# Designing a minibinder for a DUF3467 domain-containing protein

The target was a DUF3467 domain-containing protein.

Target sequence: MDTSSKAALNPGDVQGIVFTLDGVDELTFARILRDVMGEATFGRPLQIQAQEPRPGLSARLTVAFRRQDRTRAVTAMQRLKTLLLRYGVQVDSVRVPGPGEAM

Starting binder sequence: DDYENRIIFIRWTKKGILLIDVYQDKDGNFLIIFYFGNKTLTIYVKVDDDDDDDYIVVRVKDFLPDEDDDEEDEIEVILFKNGDGGYTFYIEQ

The predicted pose of the binder on its target:
């Protein structure tokens, strides 16, 4: 049944590096996602969260990771910055949590 | 409807790419759609406004293929409530 407790994961262990993208249309965003899906840099143990651009809403990309994988997540963040430059995408903001910060 | 929050999660698994679409309705409940290859699974998650839990766990079994008789085919979707009223999602396998 419920043989394991939540000892393997708690809310404070999950962090996200959040990119808020300005002026990105749906087609360009889809191309960015395709490129992200094709690169090992963004693979396990990282998880990619995407919010599509909508009228009046900026698109968002989040690199979600467990605290133990922060170094890998920061590497992915740097790669994503470079990838976005190739598409000429203006990054409105990037939020990087501190070492002890959740979410 | 006139608005939906659509969040797309990309998860690489041992067996391939798992894609998860998350929508939230006006009442704060979630519609979650899992895609793996040609397979889809849709679930509806009701969120109780009186619930003071910091997170919600949704468990999904028997969606991923069991090609190598591995019993690790359970997916856990963990929804963490943000301080701004939104949710952060994490997928565990």
């Amino acid at each position: 049944m419920d043989t394991s407790s939540k000892a393997a994961l708690n809310p404070g262990d999950v962090q996200g590096i959040v990119f808020t993208l300005d002026g990105v249309d749906e087609l360009t965003f889809a191309r960015i996602l395709r490129d992200v899906m094709g690169e090992a840099t963004f693979g396990r143990p990282l998880q990619i969260q995407a919010q599509e651009p909508r009228p009046g809403l900026s698109a968002r990309l989040t690199v979600a990771f467990r605290r133990q994988d922060r170094t890998r997540a920061v590497t992915a963040m740097q790669r994503l910055k470079t990838l976005l430059l190739r598409y000429g995408v203006q990054v409105d903001s990037v939020r990087v949590p501190g070492p002890g910060e959740a979410m | 409807d006139d608005y939906e929050n659509r969040i797309i999660f990309i998860r690489w698994t041992k067996k391939g790419i798992l894609l998860i679409d998350v929508y939230q309705d006006k009442d704060g409940n979630f519609l979650i759609i899992f895609y793996f290859g040609n397979k889809t699974l849709t679930i509806y998650v009701k969120v109780d406004d009186d619930d003071d839990d910091d997170y919600i766990v949704v468990r999904v079994k028997d969606f991923l293929p069991d090609e190598d008789d591995d019993e690790e085919d359970e997916i856990e979707v963990i929804l963490f409530k943000n301080g701004d009223g939104g949710y952060t999602f994490y997928i565990e396998q």

All structures and binding outcomes here are computed predictions, with no experiments behind them.

## Round 1: Y3E and N82I

The Y3E/N82I variant was predicted to bind less tightly than the starting design, which remained the parent sequence. The replacements put a negative charge in a binder loop and a hydrophobic side chain on strand 6. Neither design could be placed reliably on the target, so no contacts explained the difference.

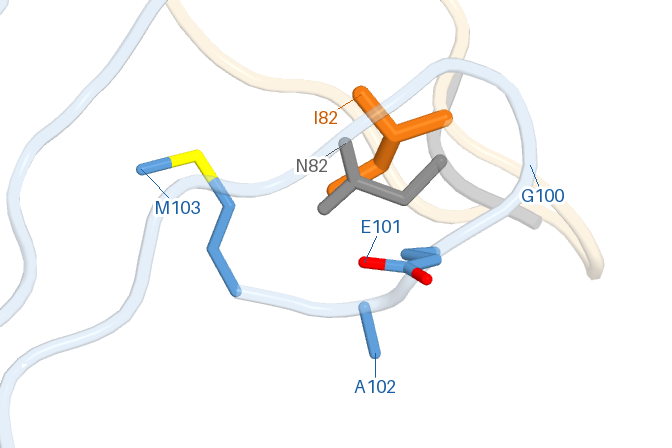
N82I near target Gly100 to Met103, with the old side chain gray, the new one orange and the target's residues blue. Each close-up shows one of several predicted models, with close polar atoms joined by dashes; a bond that most other predictions lack is treated as absent in the text.

## Round 2: F9T and I78Y

With F9T and I78Y in place, predicted binding was stronger, and this variant became the parent sequence.

The binder now had a defined position. Its Tyr78, on strand 6, lay against target Leu9 and hydrogen-bonded to that residue's backbone, something an isoleucine side chain cannot do. Thr9, on strand 1, only grazed target Gln47, Ile48 and Gln49. The tyrosine may have supplied an anchor, or removing the phenylalanine may have relieved crowding; the two effects were not separated.

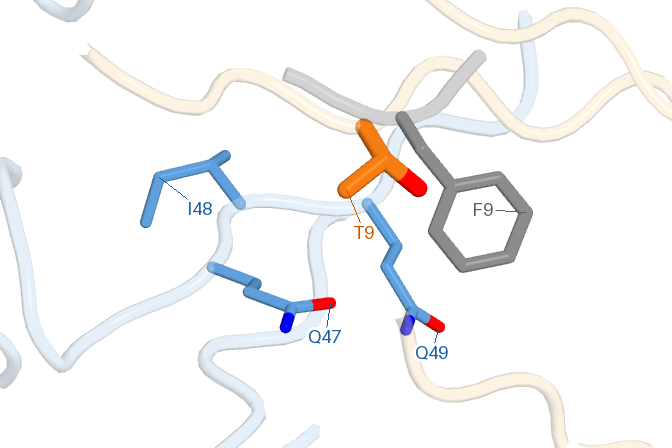
F9T beside target Gln47, Ile48 and Gln49.

## Round 3: T13D and Y90T

Next to the parent sequence, the T13D/Y90T variant bound far worse in the prediction and was dropped.

The parent's Tyr90, on strand 7, had nestled among target Leu9, Val14, Gln47, Ala64, Phe65 and Arg66, while Thr13 on strand 1 just brushed target Arg44. The variant had no reliable placement. Threonine was probably too small to stand in for the ring, although the new charge at position 13 could also have mattered.

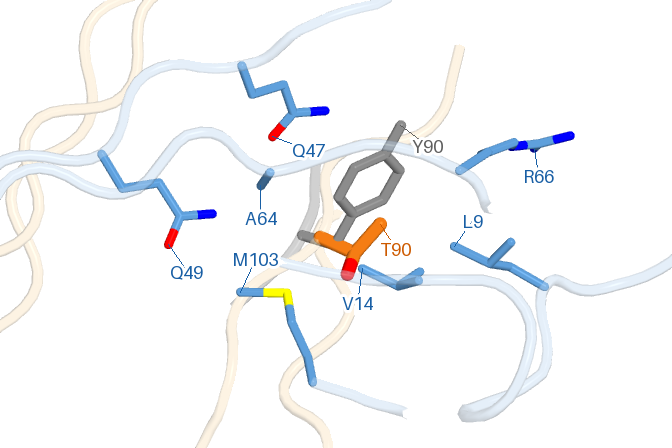
Y90T overlaid on the parent's pose, with target Leu9, Val14, Gln47, Ala64 and Arg66.

## Round 4: I8L and Y78P

The computed verdict on I8L with Y78P was strongly detrimental, and neither was kept.

The binder lost its defined position. Its Ile8, on strand 1, had shared a backbone hydrogen bond with target Ala50, which leucine could in principle also make. Proline was the likelier culprit, since it fits poorly in strands and lacks the ring and hydroxyl that Tyr78 had offered target Leu9.

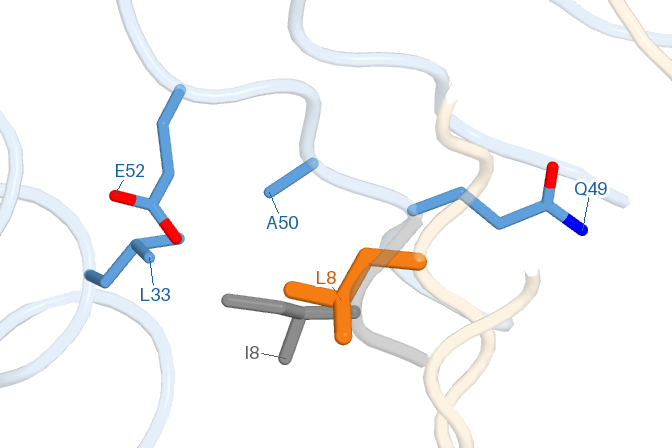
I8L overlaid on the parent's pose, with target Leu33, Gln49, Ala50 and Glu52.

## Round 5: T9F, Y78T and E92S

The T9F/Y78T/E92S variant was expected to bind much less strongly, so the parent sequence stayed.

No convincing complex formed. The binder had given up both Tyr78, its partner for target Leu9, and strand 7's Glu92, which had formed a salt bridge with target Arg66. It had also regained a bulky ring at position 9. Any of the three could have contributed.

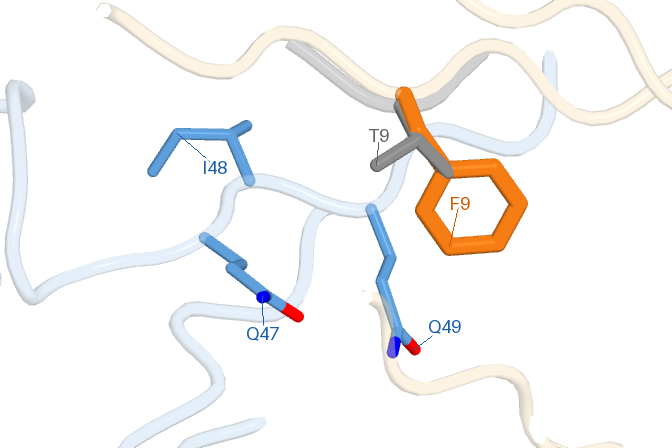
T9F beside target Gln47, Ile48 and Gln49.

## Round 6: N5Y and T88I

The modelled interaction of the N5Y/T88I variant kept roughly the parent's strength, and the pair was not adopted.

On strand 1, Asn5 had skimmed target Arg54, and tyrosine added only a faint touch on target Gln51. On strand 7, Thr88 had rested against target Met103, whereas isoleucine grazed target Gly16, Gln49 and Ala64. Binder Ile91 also stopped packing against target Gln47. The larger side chains apparently found little to hold.

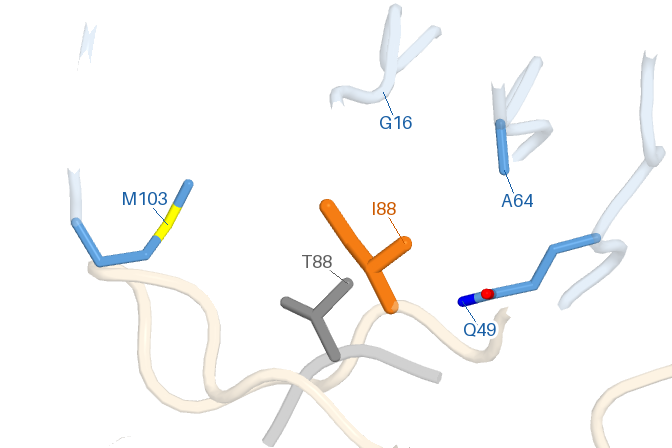
T88I with target Gly16, Gln49, Ala64 and Met103.

## Round 7: R6K, I17R and Y90R

Taken together, R6K, I17R and Y90R were predicted to loosen binding greatly and were discarded.

In the parent, Arg6 on strand 1 had formed a salt bridge with target Glu52, and Ile17 on strand 2 had leaned on Met37 in a target helix. The variant could not be placed with confidence. Putting charged arginines against that methionine and the partly hydrophobic site occupied by binder Tyr90 was plausibly costly.

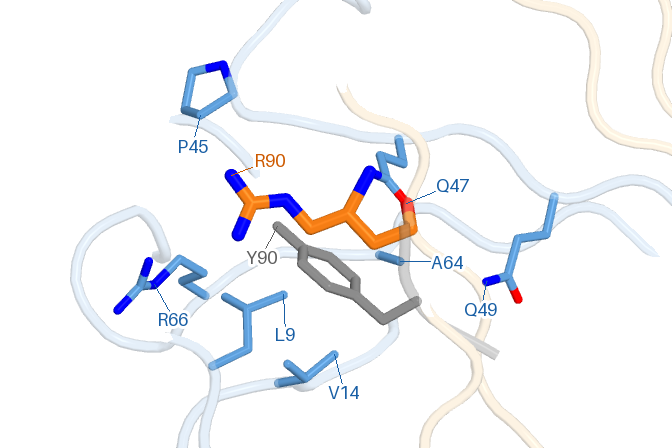
Y90R among target Leu9, Val14, Pro45, Gln47, Ala64 and Arg66.

## Round 8: R6L and I91M

With R6L and I91M, predicted binding was far weaker, and the parent sequence was retained.

The binder's placement became uncertain. Leucine could not reproduce Arg6's salt bridge to target Glu52. On strand 7, Ile91 had met target Gln47 through both packing and a backbone hydrogen bond, and flexible methionine may have supported that strand less well than beta-branched isoleucine.

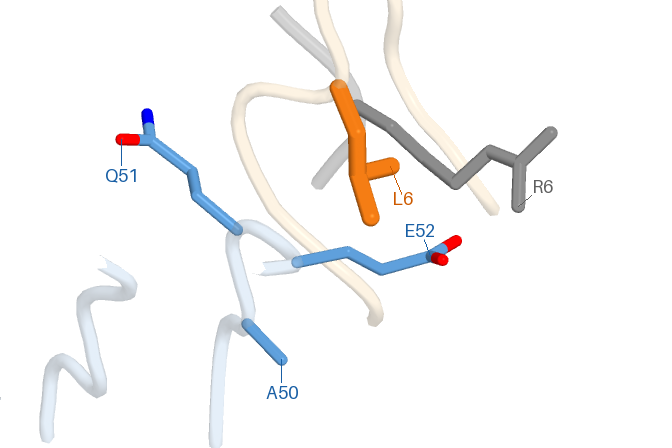
R6L overlaid on the parent's pose, with target Ala50, Gln51 and Glu52.

## Round 9: N5Q, R6K and N82Y

Compared with the parent sequence, the N5Q/R6K/N82Y variant was modelled as binding about equally well and was not taken forward.

Binder Lys6 only brushed target Ala50 and Gln51, without the salt bridge to Glu52. Position 5 lost its faint contact with target Arg54, while Tyr82 grazed target Ala102 as well as Met103. The salt bridge therefore seemed dispensable, at least in this combination.

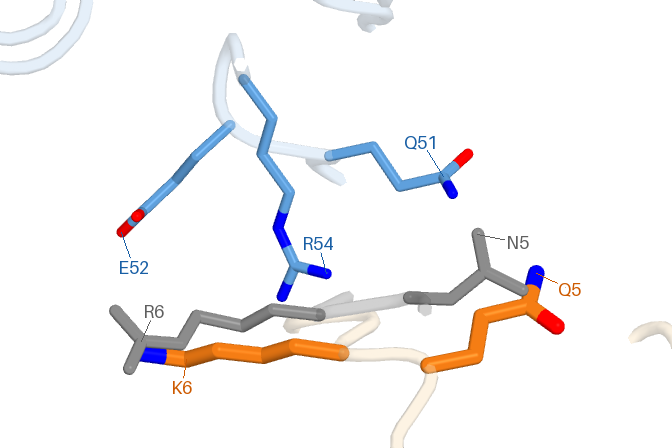
R6K and N5Q near target Gln51, Glu52 and Arg54.

## Round 10: Y90L and Q93N

Y90L with Q93N came out as detrimental in the prediction, and both were left behind.

The variant had no dependable pose. The binder's terminal Gln93 had made no lasting target contact, which pointed toward position 90. Leucine is hydrophobic but lacks tyrosine's broad, flat ring, suggesting that shape mattered at this site.

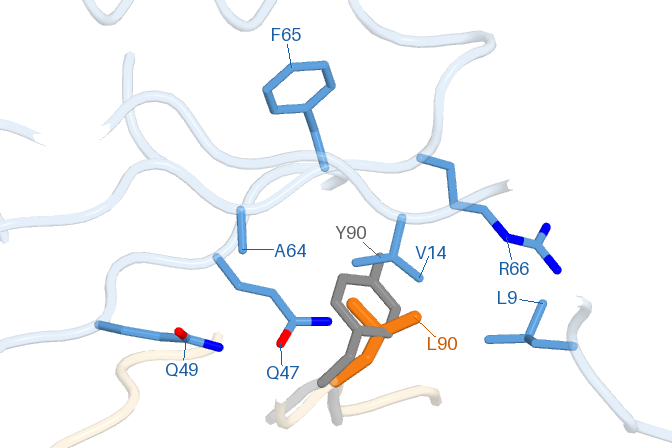
Y90L among target Leu9, Val14, Gln47, Ala64, Phe65 and Arg66.

## Round 11: T88S and Y90F

The T88S/Y90F variant was expected to bind more strongly and became the new parent sequence.

Binder Phe90 touched the same target residues as tyrosine had, so the hydroxyl was not needed for that packing. Ser88 kept only a light touch on target Met103. A less polar ring may have suited target Leu9, Val14 and Ala64, but the contacts did not clearly explain the gain.

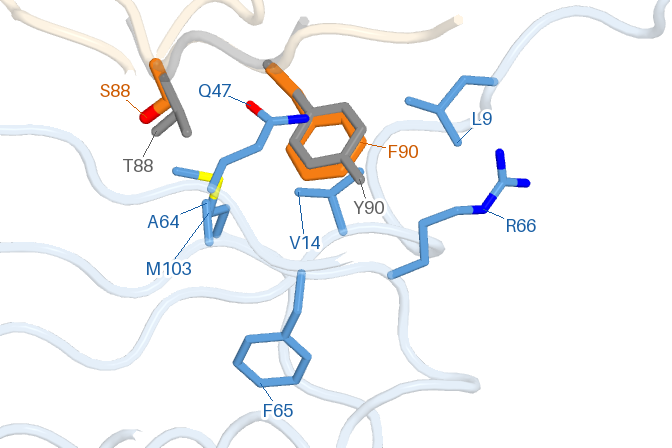
Y90F and T88S with target Leu9, Val14, Ala64, Arg66 and Met103.

## Round 12: Y55V, D69F and F90Y

The computed interaction of the Y55V/D69F/F90Y variant roughly matched that of the parent sequence, which stayed in place.

On binder strand 5, Val55 met target Pro11 as tyrosine had, and loop position 69 still made no steady contact. Tyr90 kept the ring's partners. Binder Glu92 gained packing against target Leu9, while Ile8 and Ile10 lost their backbone hydrogen bonds to target Ala50 and Ile48. Either aromatic residue appeared workable at position 90.

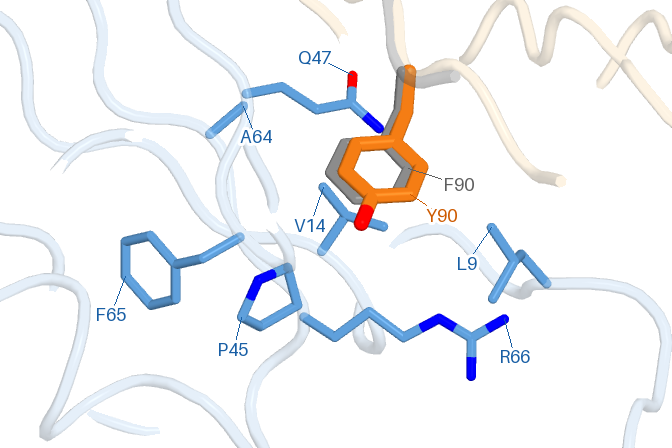
F90Y among target Leu9, Val14, Gln47, Ala64, Phe65 and Arg66.

## Round 13: K14R, E76S and Y78F

As a set, K14R, E76S and Y78F were predicted to make binding much looser, and none was kept.

Binder Phe78 still lay against target Leu9, but the hydrogen bond and the packing with target Ala8 disappeared, and the binder shifted. Loop residue 14 grazed target Arg44 as before, and position 76 on strand 6 lost a slight contact with target Lys6. Those contacts were marginal, making the missing hydroxyl the leading suspect.

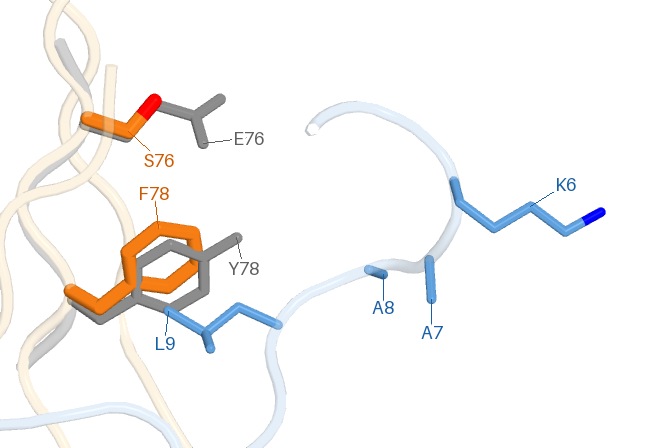
Y78F and E76S beside target Lys6, Ala7, Ala8 and Leu9.

## Round 14: E4W and F89H

With E4W and F89H in place, modelled binding was far weaker, and the variant was set aside.

No reliable arrangement emerged. Glu4 on strand 1 and Phe89 on strand 7 had made backbone hydrogen bonds to target Arg54 and Gln49, respectively. Such bonds require no particular side chain, so the contacts left the loss unexplained.

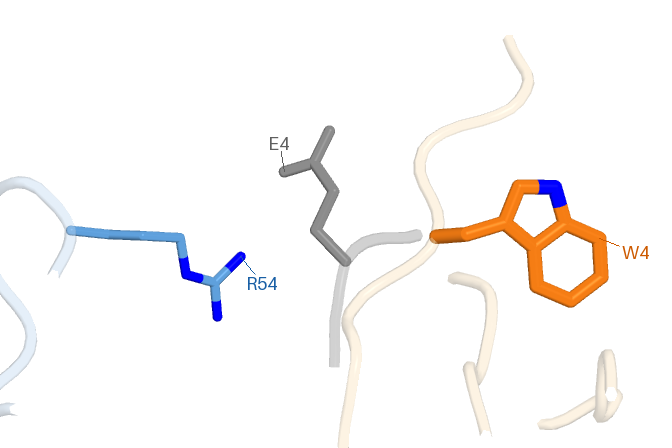
E4W overlaid on the parent's pose, with target Arg54.

## Round 15: T9F, F80D and F90E

Against the parent sequence, the T9F/F80D/F90E variant was predicted to bind worse and was dropped.

Phe80 on strand 6 had covered target Leu9, Asn10, Pro11 and Val14; aspartate held none of them. Binder Glu90 left the ring's site for a salt bridge with target Arg44, and Phe9 met target Gln49 but no longer Gln47. The binder moved, gaining some contacts but losing the hydrogen bonds made by its Tyr78, Phe89 and Ile91. Carboxylates were probably poor substitutes for rings on this largely nonpolar surface.

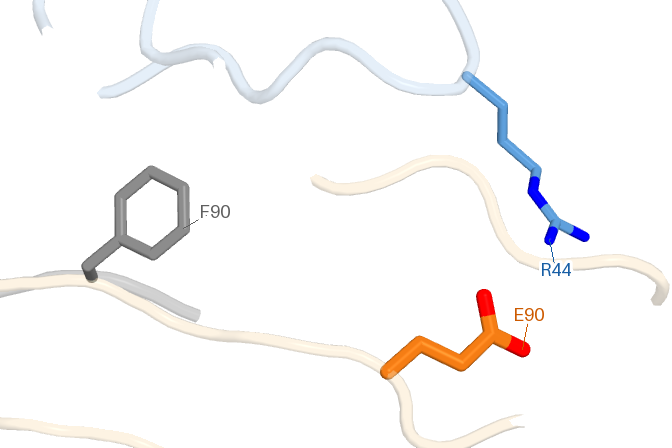
F90E with target Arg44, the parent binder overlaid on the variant's pose.

## Round 16: E4V, T9I and P65K

The computed verdict on E4V, T9I and P65K was strongly beneficial, and all three entered the parent sequence.

The contacts did little to explain so large a gain. Binder Val4 merely brushed target Arg54 where glutamate had made a backbone hydrogen bond, and Ile9 packed against target Gln49 but no longer Gln47. Loop position 65 still had no stable contact, while binder Asn82 gained packing with target Ala102. Valine and isoleucine both favor strands and may have steadied strand 1.

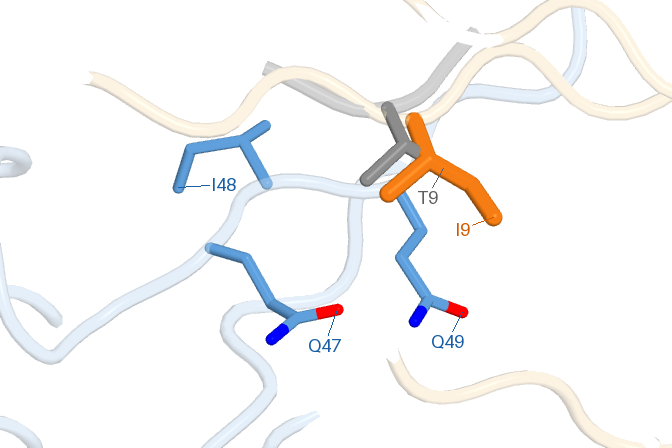
T9I beside target Gln47, Ile48 and Gln49.

## Round 17: Y78L and F90Q

The Y78L/F90Q variant was expected to bind far less strongly and was not retained.

Binder Leu78 reached target Leu9 and Pro11 without tyrosine's hydrogen bond, and Gln90 made no persistent contact. The binder shifted, taking its Phe80 off target Leu9, Asn10 and Val14. New contacts from binder Tyr55, Glu76 and Gly86 apparently could not make up for the two lost rings.

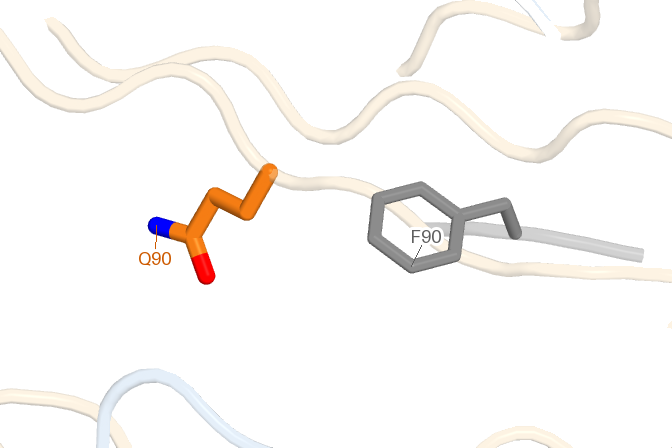
F90Q, with the parent binder overlaid on the variant's pose.

## Round 18: I10R, R59N and F90I

The modelled interaction of the I10R/R59N/F90I variant lost a great deal of strength, leaving the parent sequence unchanged.

The binder no longer had a clear position, for several possible reasons. Arginine brought charge to strand 1 where Ile10 had packed against target Met37. Replacing Arg59 on strand 5 removed a salt bridge to target Asp2 and a hydrogen bond to Ser4, though also a like-charge encounter with Lys6. And binder position 90 again lost its ring.

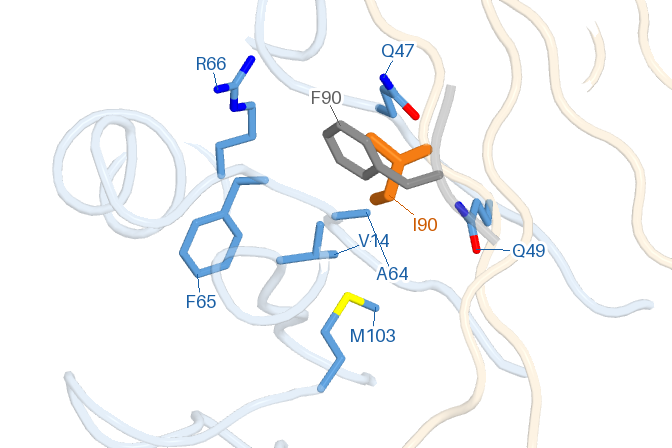
F90I among target Val14, Gln47, Ala64, Phe65 and Arg66.

## Round 19: R11V and V22I

Together, R11V and V22I were predicted to tighten binding, and both were kept.

On strand 1, Val11 preserved the packing against target Gln47 but gave up arginine's hydrogen bond to the backbone of target Pro45. Position 22, on strand 2, made no steady target contact before or after. Binder Phe80 and Asn82 lost their packing with target Val14 and Ala102, respectively. The contacts thus did not explain the improvement, which may have come from better strand propensity or internal packing.

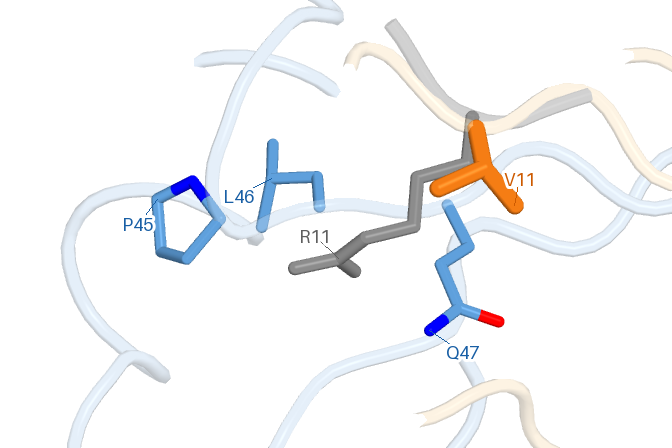
R11V beside target Pro45, Leu46 and Gln47.

## The final design

The round 19 variant was the best overall, with far better predicted binding than the start. It carried E4V, F9I, R11V, V22I, P65K, I78Y, T88S and Y90F.

Final binder sequence: DDYVNRIIIIVWTKKGILLIDIYQDKDGNFLIIFYFGNKTLTIYVKVDDDDDDDYIVVRVKDFLKDEDDDEEDEIEVYLFKNGDGGYSFFIEQ

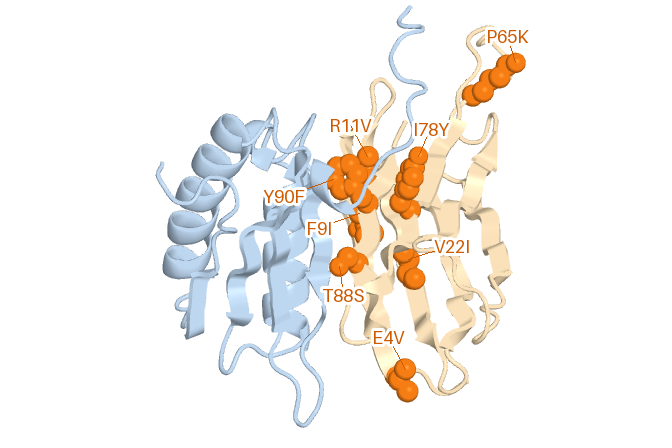
The final complex, with the target pale blue, the binder pale orange and side chains that differ from the start as orange spheres.

## What this target wants from a binder

The predictions favored a binder that paired strand to strand with the target. Binder Ile8 and Ile10 made backbone hydrogen bonds with target Ala50 and Ile48, while binder Phe89 and Ile91 bonded through their backbones to target Gln49 and Gln47. Valine or isoleucine at binder positions 4, 9 and 11 accompanied gains, though none was tested alone.

They also favored aromatic rings around target Leu9: tyrosine at binder position 78, with its hydrogen bond to the target backbone, phenylalanine at 80, and phenylalanine or tyrosine at 90. Hydrophobic Ile10 and Ile17 covered target Met37. Binder Arg6 and Glu92 formed salt bridges with target Glu52 and Arg66, although the first seemed optional.

The changes to avoid, each seen only alongside other replacements, were anything but tyrosine at binder position 78, a non-aromatic residue at 90, and charge at 10, 17 or 80.